# Nanobody mutations at the helical face of a bacterial HMA domain

A helical glycine, with no side chain to cover its backbone, was the most distinctive residue of the site examined here. The target was a bacterial HMA domain-containing protein, and the binder was a nanobody (VHH). All structures and effects described below came from computational prediction, and none was confirmed by experiment.

Target sequence: MADQKVTLKVENMSCGHCSGMVQRTLEGIDGLKDISVDLEGKKAVFSADPSLAQTAADAVTDAGYPASVA

Starting nanobody: QVQLVESGGGSVQAGGSLRLSCAASGKDLFLLAMGWFRQAPGKEREGVAALNVLGGKTYYADSVKGRFTVSLDNAKNTVYLQMNSLKPEDTALYYCAATGKYRRDILSVSNYNYWGQGTQVTVSA

Here is the predicted structure of the unmutated complex.
Amino acid sequence: MADQKVTLKVENMSCGHCSGMVQRTLEGIDGLKDISVDLEGKKAVFSADPSLAQTAADAVTDAGYPASVA
Amino acid sequence: QVQLVESGGGSVQAGGSLRLSCAASGKDLFLLAMGWFRQAPGKEREGVAALNVLGGKTYYADSVKGRFTVSLDNAKNTVYLQMNSLKPEDTALYYCAATGKYRRDILSVSNYNYWGQGTQVTVSA
Repeated sequence: MADQKVTLKVENMSCGHCSGMVQRTLEGIDGLKDISVDLEGKKAVFSADPSLAQTAADAVTDAGYPASVA
Repeated sequence: QVQLVESGGGSVQAGGSLRLSCAASGKDLFLLAMGWFRQAPGKEREGVAALNVLGGKTYYADSVKGRFTVSLDNAKNTVYLQMNSLKPEDTALYYCAATGKYRRDILSVSNYNYWGQGTQVTVSA
């Protein structure tokens, strides 16, 4: 099964430091690839098995940036 | 690479208190979780208390809830364990641990890849 594009809607991401923290948080999840965080769009995008989408949202939320699968 | 240095262990009588400290250092340090684990003679290492470094949420083993408090000083990358109402069964070698990986079971030994040398806590009856 090929990886799919996953998008998270991310709150509280107000500056470049915040988007950097979200990026690094997602890098701590095995199986995520091609991670890109859009500060202006309030989104994070990556390729992963769809079963990891909620885990990624939970991780970003636990880091202080409420996130949901879009 | 991360180095963890524990301090604060010692001997106390039952009902006493101790505070453990663990300073994390390293180049380009980024951690998602830090916590305290313990190992008594003849037993497996077990999770005691841990926290999410960025979001601050704390987690405790049932055996220490209400008695132990884990906290973080972000400015110093230092995690503390305040241990109150100590019991003889709390006697163990206490380890600080940290990880840059996200894991749901934050009190599981297998989820941590950086470990300190351990500090002894001995509680006499």

Residues were numbered sequentially along each chain, without an antibody numbering scheme. Each variant was made from, and compared with, the best design at that point, called the template.

In the starting model, the nanobody's CDR3 loop met that glycine, target Gly28, and reached target Asp30 and the helical stretch from Thr55 to Asp62. CDR1 lay against target Met21, Arg24 and Thr25, while Leu54 of CDR2 rested on target Met21 and Ala63.

## CDR3 and CDR1 around target Gly28

Lys101Arg, in CDR3, was predicted to diminish binding. The lysine had lain against target Gly28 and formed a salt bridge with target Asp30, whereas the arginine only grazed them. Keeping the positive charge did not preserve the ion pair in this template.

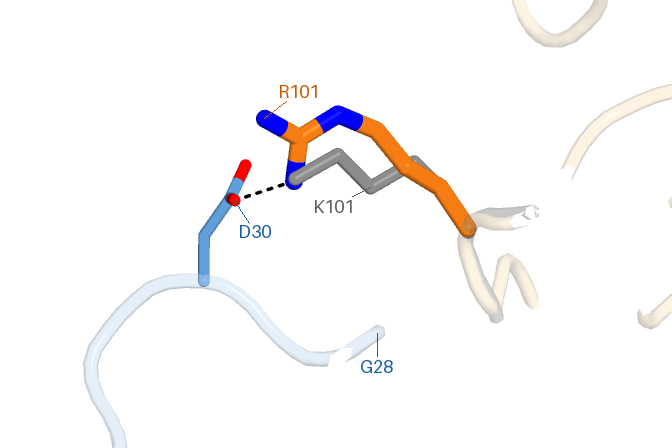
Lys101Arg beside target Gly28 and Asp30, with the old side chain in gray, the new one in orange and target residues in blue. Dashes in these pictures mark polar contacts in a single prediction; the text follows the consensus of the predictions, so the two can differ.

With Tyr102Gln, at the next CDR3 position, computed binding went down sharply. Tyr102 had shared a main-chain hydrogen bond with target Gly28, covered target Thr55, Asp58, Ala59 and Asp62, and hydrogen-bonded to that last aspartate. The variant could not be placed reliably on the target. Glutamine can form hydrogen bonds, but probably could not replace the ring's broad surface.

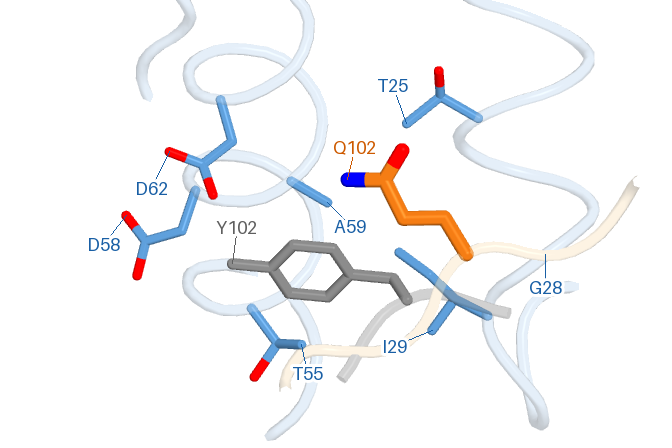
Tyr102Gln with target Thr25, Gly28, Thr55, Asp58, Ala59 and Asp62.

The CDR1 variant Leu32Ile was expected to be a weaker binder. Leucine had nestled against target Thr25, while isoleucine made only marginal contact with target Thr25 and Gly28. Binder Phe30 also lost its packing against target Met21, and binder Lys101 shifted its packing from target Gly28 to Asp30. Moving the side-chain branch toward the backbone may have disturbed the local fit.

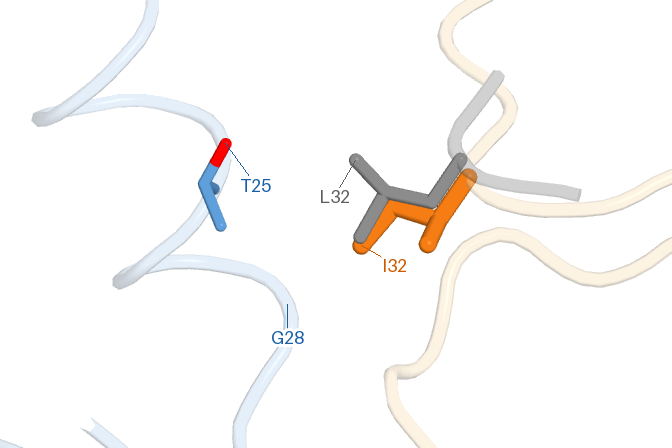
Leu32Ile next to target Thr25 and Gly28.

Tyr102Met made the modelled interaction much weaker. The tyrosine's contacts with target Gly28 and the Thr55 to Asp62 stretch gave way to an uncertain binding mode. A flexible hydrophobic chain thus appeared to be no substitute for a flat ring bearing a hydroxyl.

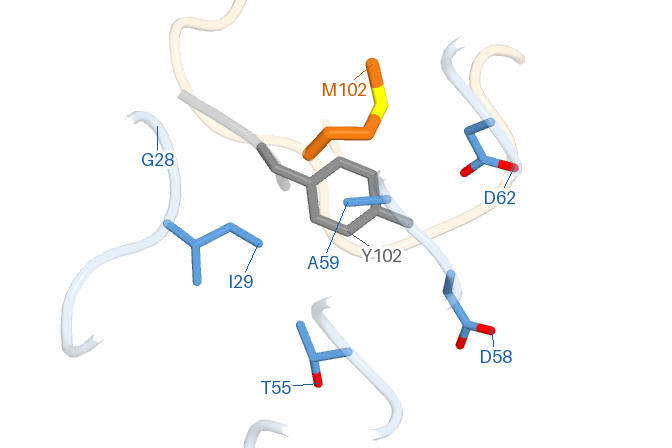
Tyr102Met with target Gly28, Ile29, Thr55, Asp58, Ala59 and Asp62.

Arg104Tyr, further along CDR3, was expected to reduce affinity greatly. The arginine had hydrogen-bonded to target Thr55 and engaged target Asp58 through both packing and a salt bridge. Losing that charge pair may have mattered in this template, but the variant gave no dependable structure in which to check.

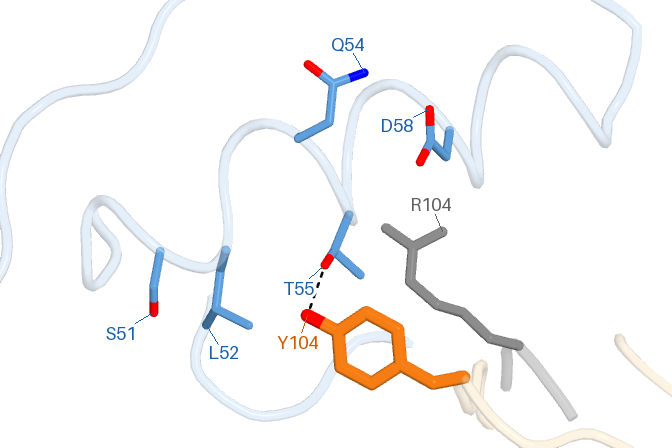
Arg104Tyr with target Ser51, Leu52, Gln54, Thr55 and Asp58.

## CDR2, CDR3 and the target's aspartates

Gly55Arg in CDR2 and Arg103Ser in CDR3, made together, were predicted to diminish binding. Binder Gly55 had skimmed target Asp62, Ala63 and Gly64, and binder Arg103 had been just within reach of target Gly28 and Asp30. The variant's placement was uncertain, and the loss could not be assigned to either mutation.

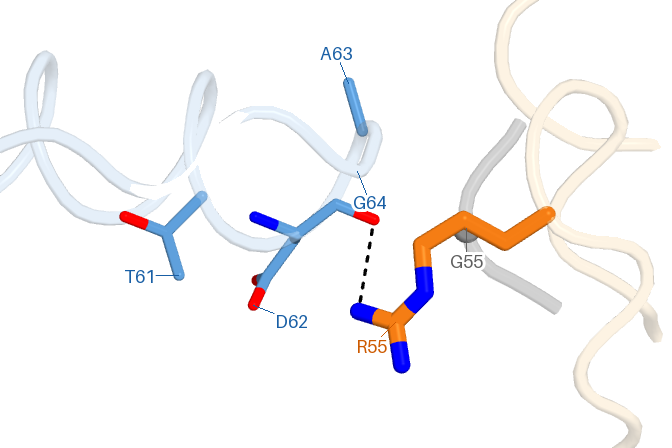
Gly55Arg with target Thr61, Asp62, Ala63 and Gly64.

Asn52Arg, in CDR2, was predicted to boost binding greatly. The asparagine had scarcely reached target Asp62, but the arginine lay against it and formed a salt bridge. Greater length and a positive charge probably let it use a carboxylate that had lacked an ionic partner on the binder. Binder Gly55 also gained a main-chain hydrogen bond with target Ala63, although binder Phe30 and Lys101 lost their packing against target Met21 and Gly28, respectively. This variant became the template.

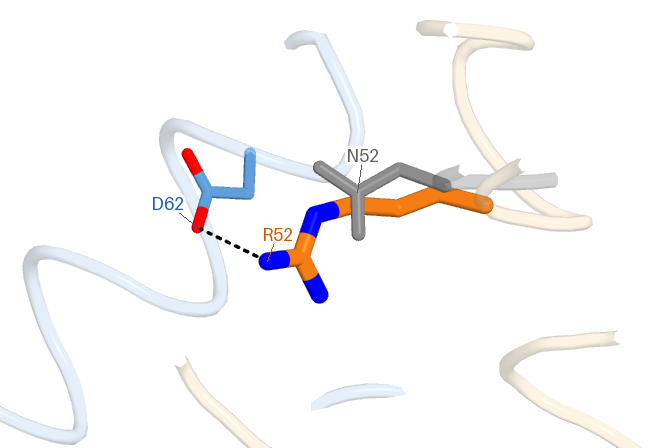
Asn52Arg beside target Asp62.

Computed binding went down with Lys101Ser. The short, neutral serine gave up the salt bridge to target Asp30, a plausible cause, and only brushed target Gly28. In CDR2, Leu54 exchanged target Ala63 for target Arg24 and Thr25, and Gly55 lost its main-chain hydrogen bond.

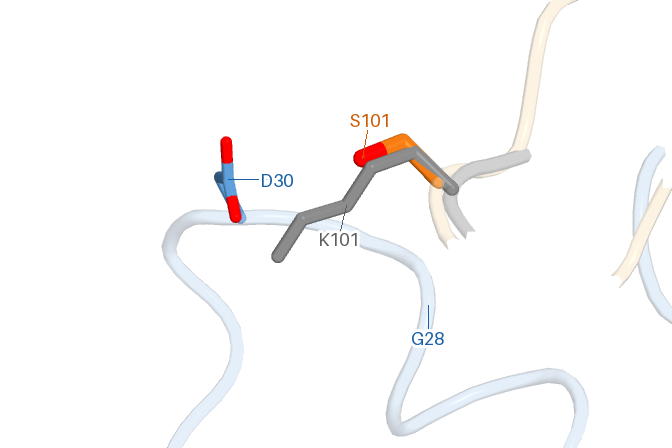
Lys101Ser with target Gly28 and Asp30.

The Arg52Tyr variant was expected to be a weaker binder. Tyrosine still rested against target Asp62 but could not form the salt bridge. Added packing, of binder Phe30 against target Met21 and binder Tyr102 against target Asp58, did not compensate. This suggested that charge mattered at position 52 beyond filling space.

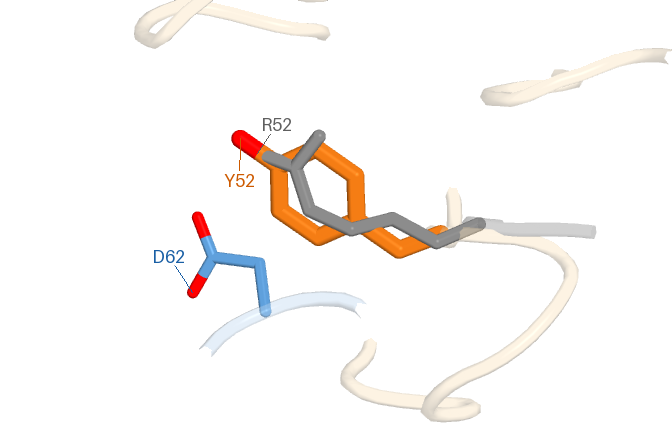
Arg52Tyr beside target Asp62.

When Lys101Arg and Arg104Tyr were combined, the modelled interaction got stronger. Binder Arg101 kept the salt bridge to target Asp30 and added packing against target Gly28. Binder Tyr104 lay across target Thr55 and Asp58, with a hydrogen bond to the aspartate in place of the salt bridge. In CDR1, Asp28 gained an ion pair with target Arg24 and Phe30 regained target Met21, while the bond between binder Gly55 and target Ala63 was lost.

Both mutations were carried forward. Each had lowered computed binding when made alone in the starting design, so the reversal could have reflected their pairing, the presence of binder Arg52, or both.

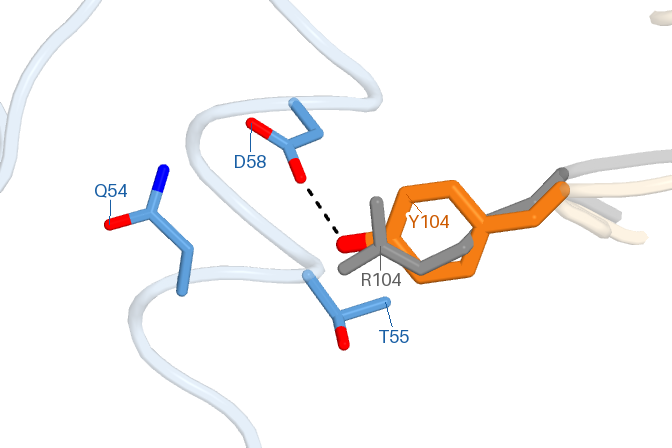
Arg104Tyr with target Gln54, Thr55 and Asp58.

Gly55Asp together with Arg103Trp was expected to reduce affinity severely. In the template, binder Gly55 had only skirted target Asp62, Ala63 and Gly64, as had binder Arg103 with target Asp30. No trustworthy arrangement emerged for the variant. Repulsion from target Asp62 and the exchange of a positive charge for a bulky indole were both possible causes, which this variant could not separate.

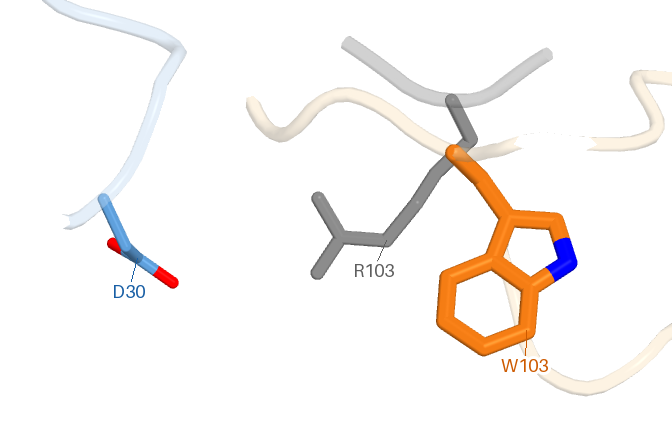
Arg103Trp near target Asp30, with the variant laid onto the template's pose.

The single mutation Gly55Ser made the modelled interaction weaker. Where glycine had made only glancing contact, serine hydrogen-bonded to the backbone of target Asp62, but the salt bridge between binder Asp28 and target Arg24 disappeared. Glycine's small size or backbone freedom may have been worth more than the new bond.

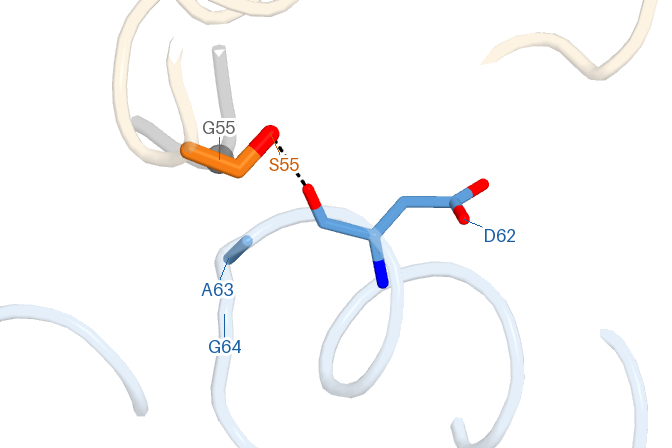
Gly55Ser with target Asp62, Ala63 and Gly64.

## The first residues of CDR3 and the CDR1 edge

Thr99Val, near the beginning of CDR3, sent computed binding steeply down. The threonine had made no consistent contact with the target, and the variant had no well-defined placement, so contacts did not explain the result. Because valine is similar in shape, the lost hydroxyl may have supported the loop's conformation.

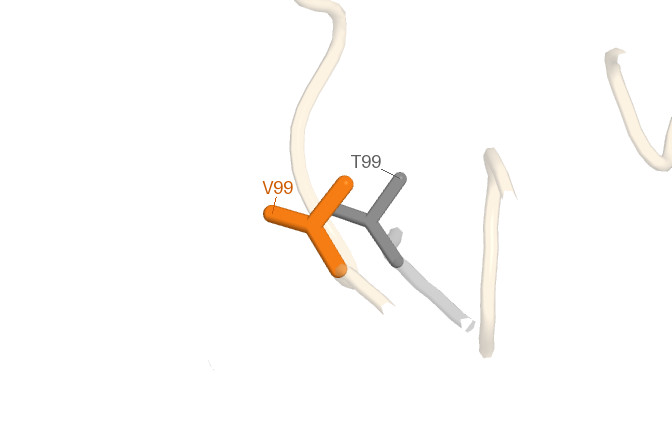
Thr99Val, with no target residue close enough to be drawn.

Tyr102Arg was expected to give a far weaker binder. The tyrosine had hydrogen-bonded to target Gly28 and Asp62 and rested on target Thr55, Ala59 and Asp62, whereas the arginine variant could not be positioned with confidence. Despite the nearby aspartates, this position seemed to need the phenolic ring more than a positive charge.

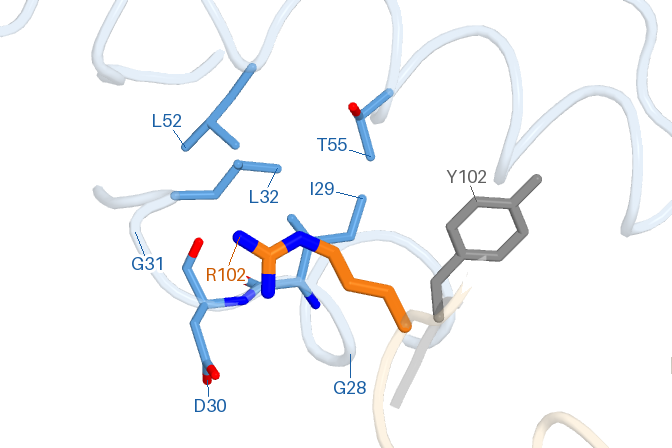
Tyr102Arg laid onto the template's pose, with target Gly28, Ile29, Asp30, Gly31, Leu32, Leu52 and Thr55.

Leu32Ile, made this time in the updated template, was predicted to diminish binding. Isoleucine retained the packing against target Thr25, and binder Gly55 gained a main-chain hydrogen bond with target Asp62, so the contacts offered no clear cause. The agreement between two templates nevertheless suggested a preference for leucine's shape.

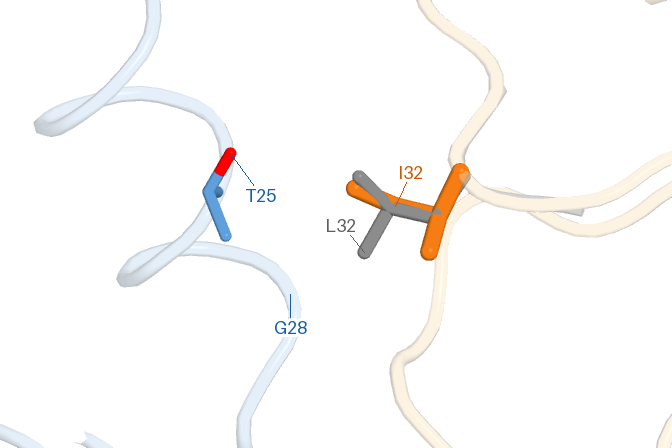
Leu32Ile with target Thr25 and Gly28.

Gly100Asp, in CDR3, was expected to enhance affinity. Glycine and aspartate alike made only faint contact with target Gly28, leaving the gain unexplained by contacts. One possibility was that replacing glycine restrained the loop in a suitable shape. The mutation was kept.

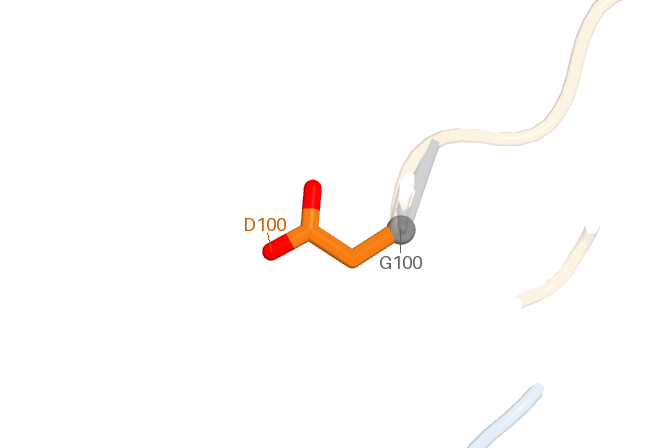
Gly100Asp, with no target residue near enough to be shown.

## The interface as a whole

The best design carried Asn52Arg, Gly100Asp, Lys101Arg and Arg104Tyr. It was expected to be a much stronger binder than the starting nanobody, and its interface was predicted with confidence.

Final nanobody: QVQLVESGGGSVQAGGSLRLSCAASGKDLFLLAMGWFRQAPGKEREGVAALRVLGGKTYYADSVKGRFTVSLDNAKNTVYLQMNSLKPEDTALYYCAATDRYRYDILSVSNYNYWGQGTQVTVSA

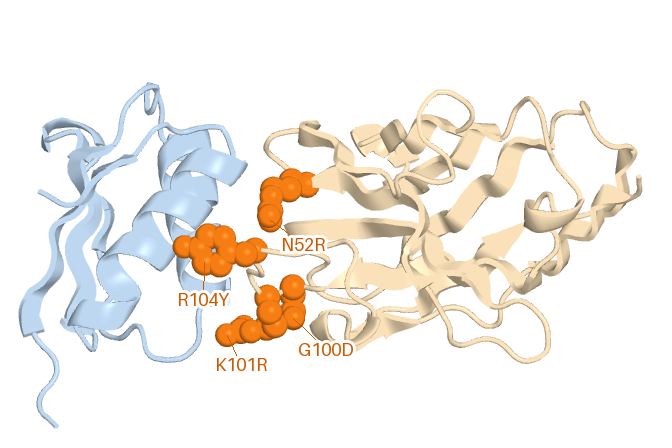
The whole final complex, with the target in pale blue, the binder in pale orange and the side chains that differ from the start as orange spheres.

The predictions favored a binder centered on Tyr102, with its backbone paired to target Gly28 and its ring against the target helix bearing Asp58 and Asp62. Around it, they favored long, positive side chains at binder positions 52 and 101, opposite target Asp62 and Asp30. Binder position 104 called for a side chain that could both pack and hydrogen-bond at target Thr55 and Asp58. Tyrosine there and arginine at 101 were favored only when introduced together alongside Arg52. Aspartate was preferred to glycine at binder position 100, for no evident reason at the interface.

The remaining modelled contacts came from binder Phe30, Leu32 and Leu54, which formed a hydrophobic cover over target Met21, Arg24, Thr25 and Ala63, and from binder Asp28, paired with target Arg24. Of these binder residues, only Leu32 was varied.

The predictions disfavored glutamine, methionine or arginine at binder position 102, loss of the positive charge at 52 or 101, and isoleucine at 32. They also favored leaving binder Gly55 and Thr99 unchanged, although these made little or no contact with the target.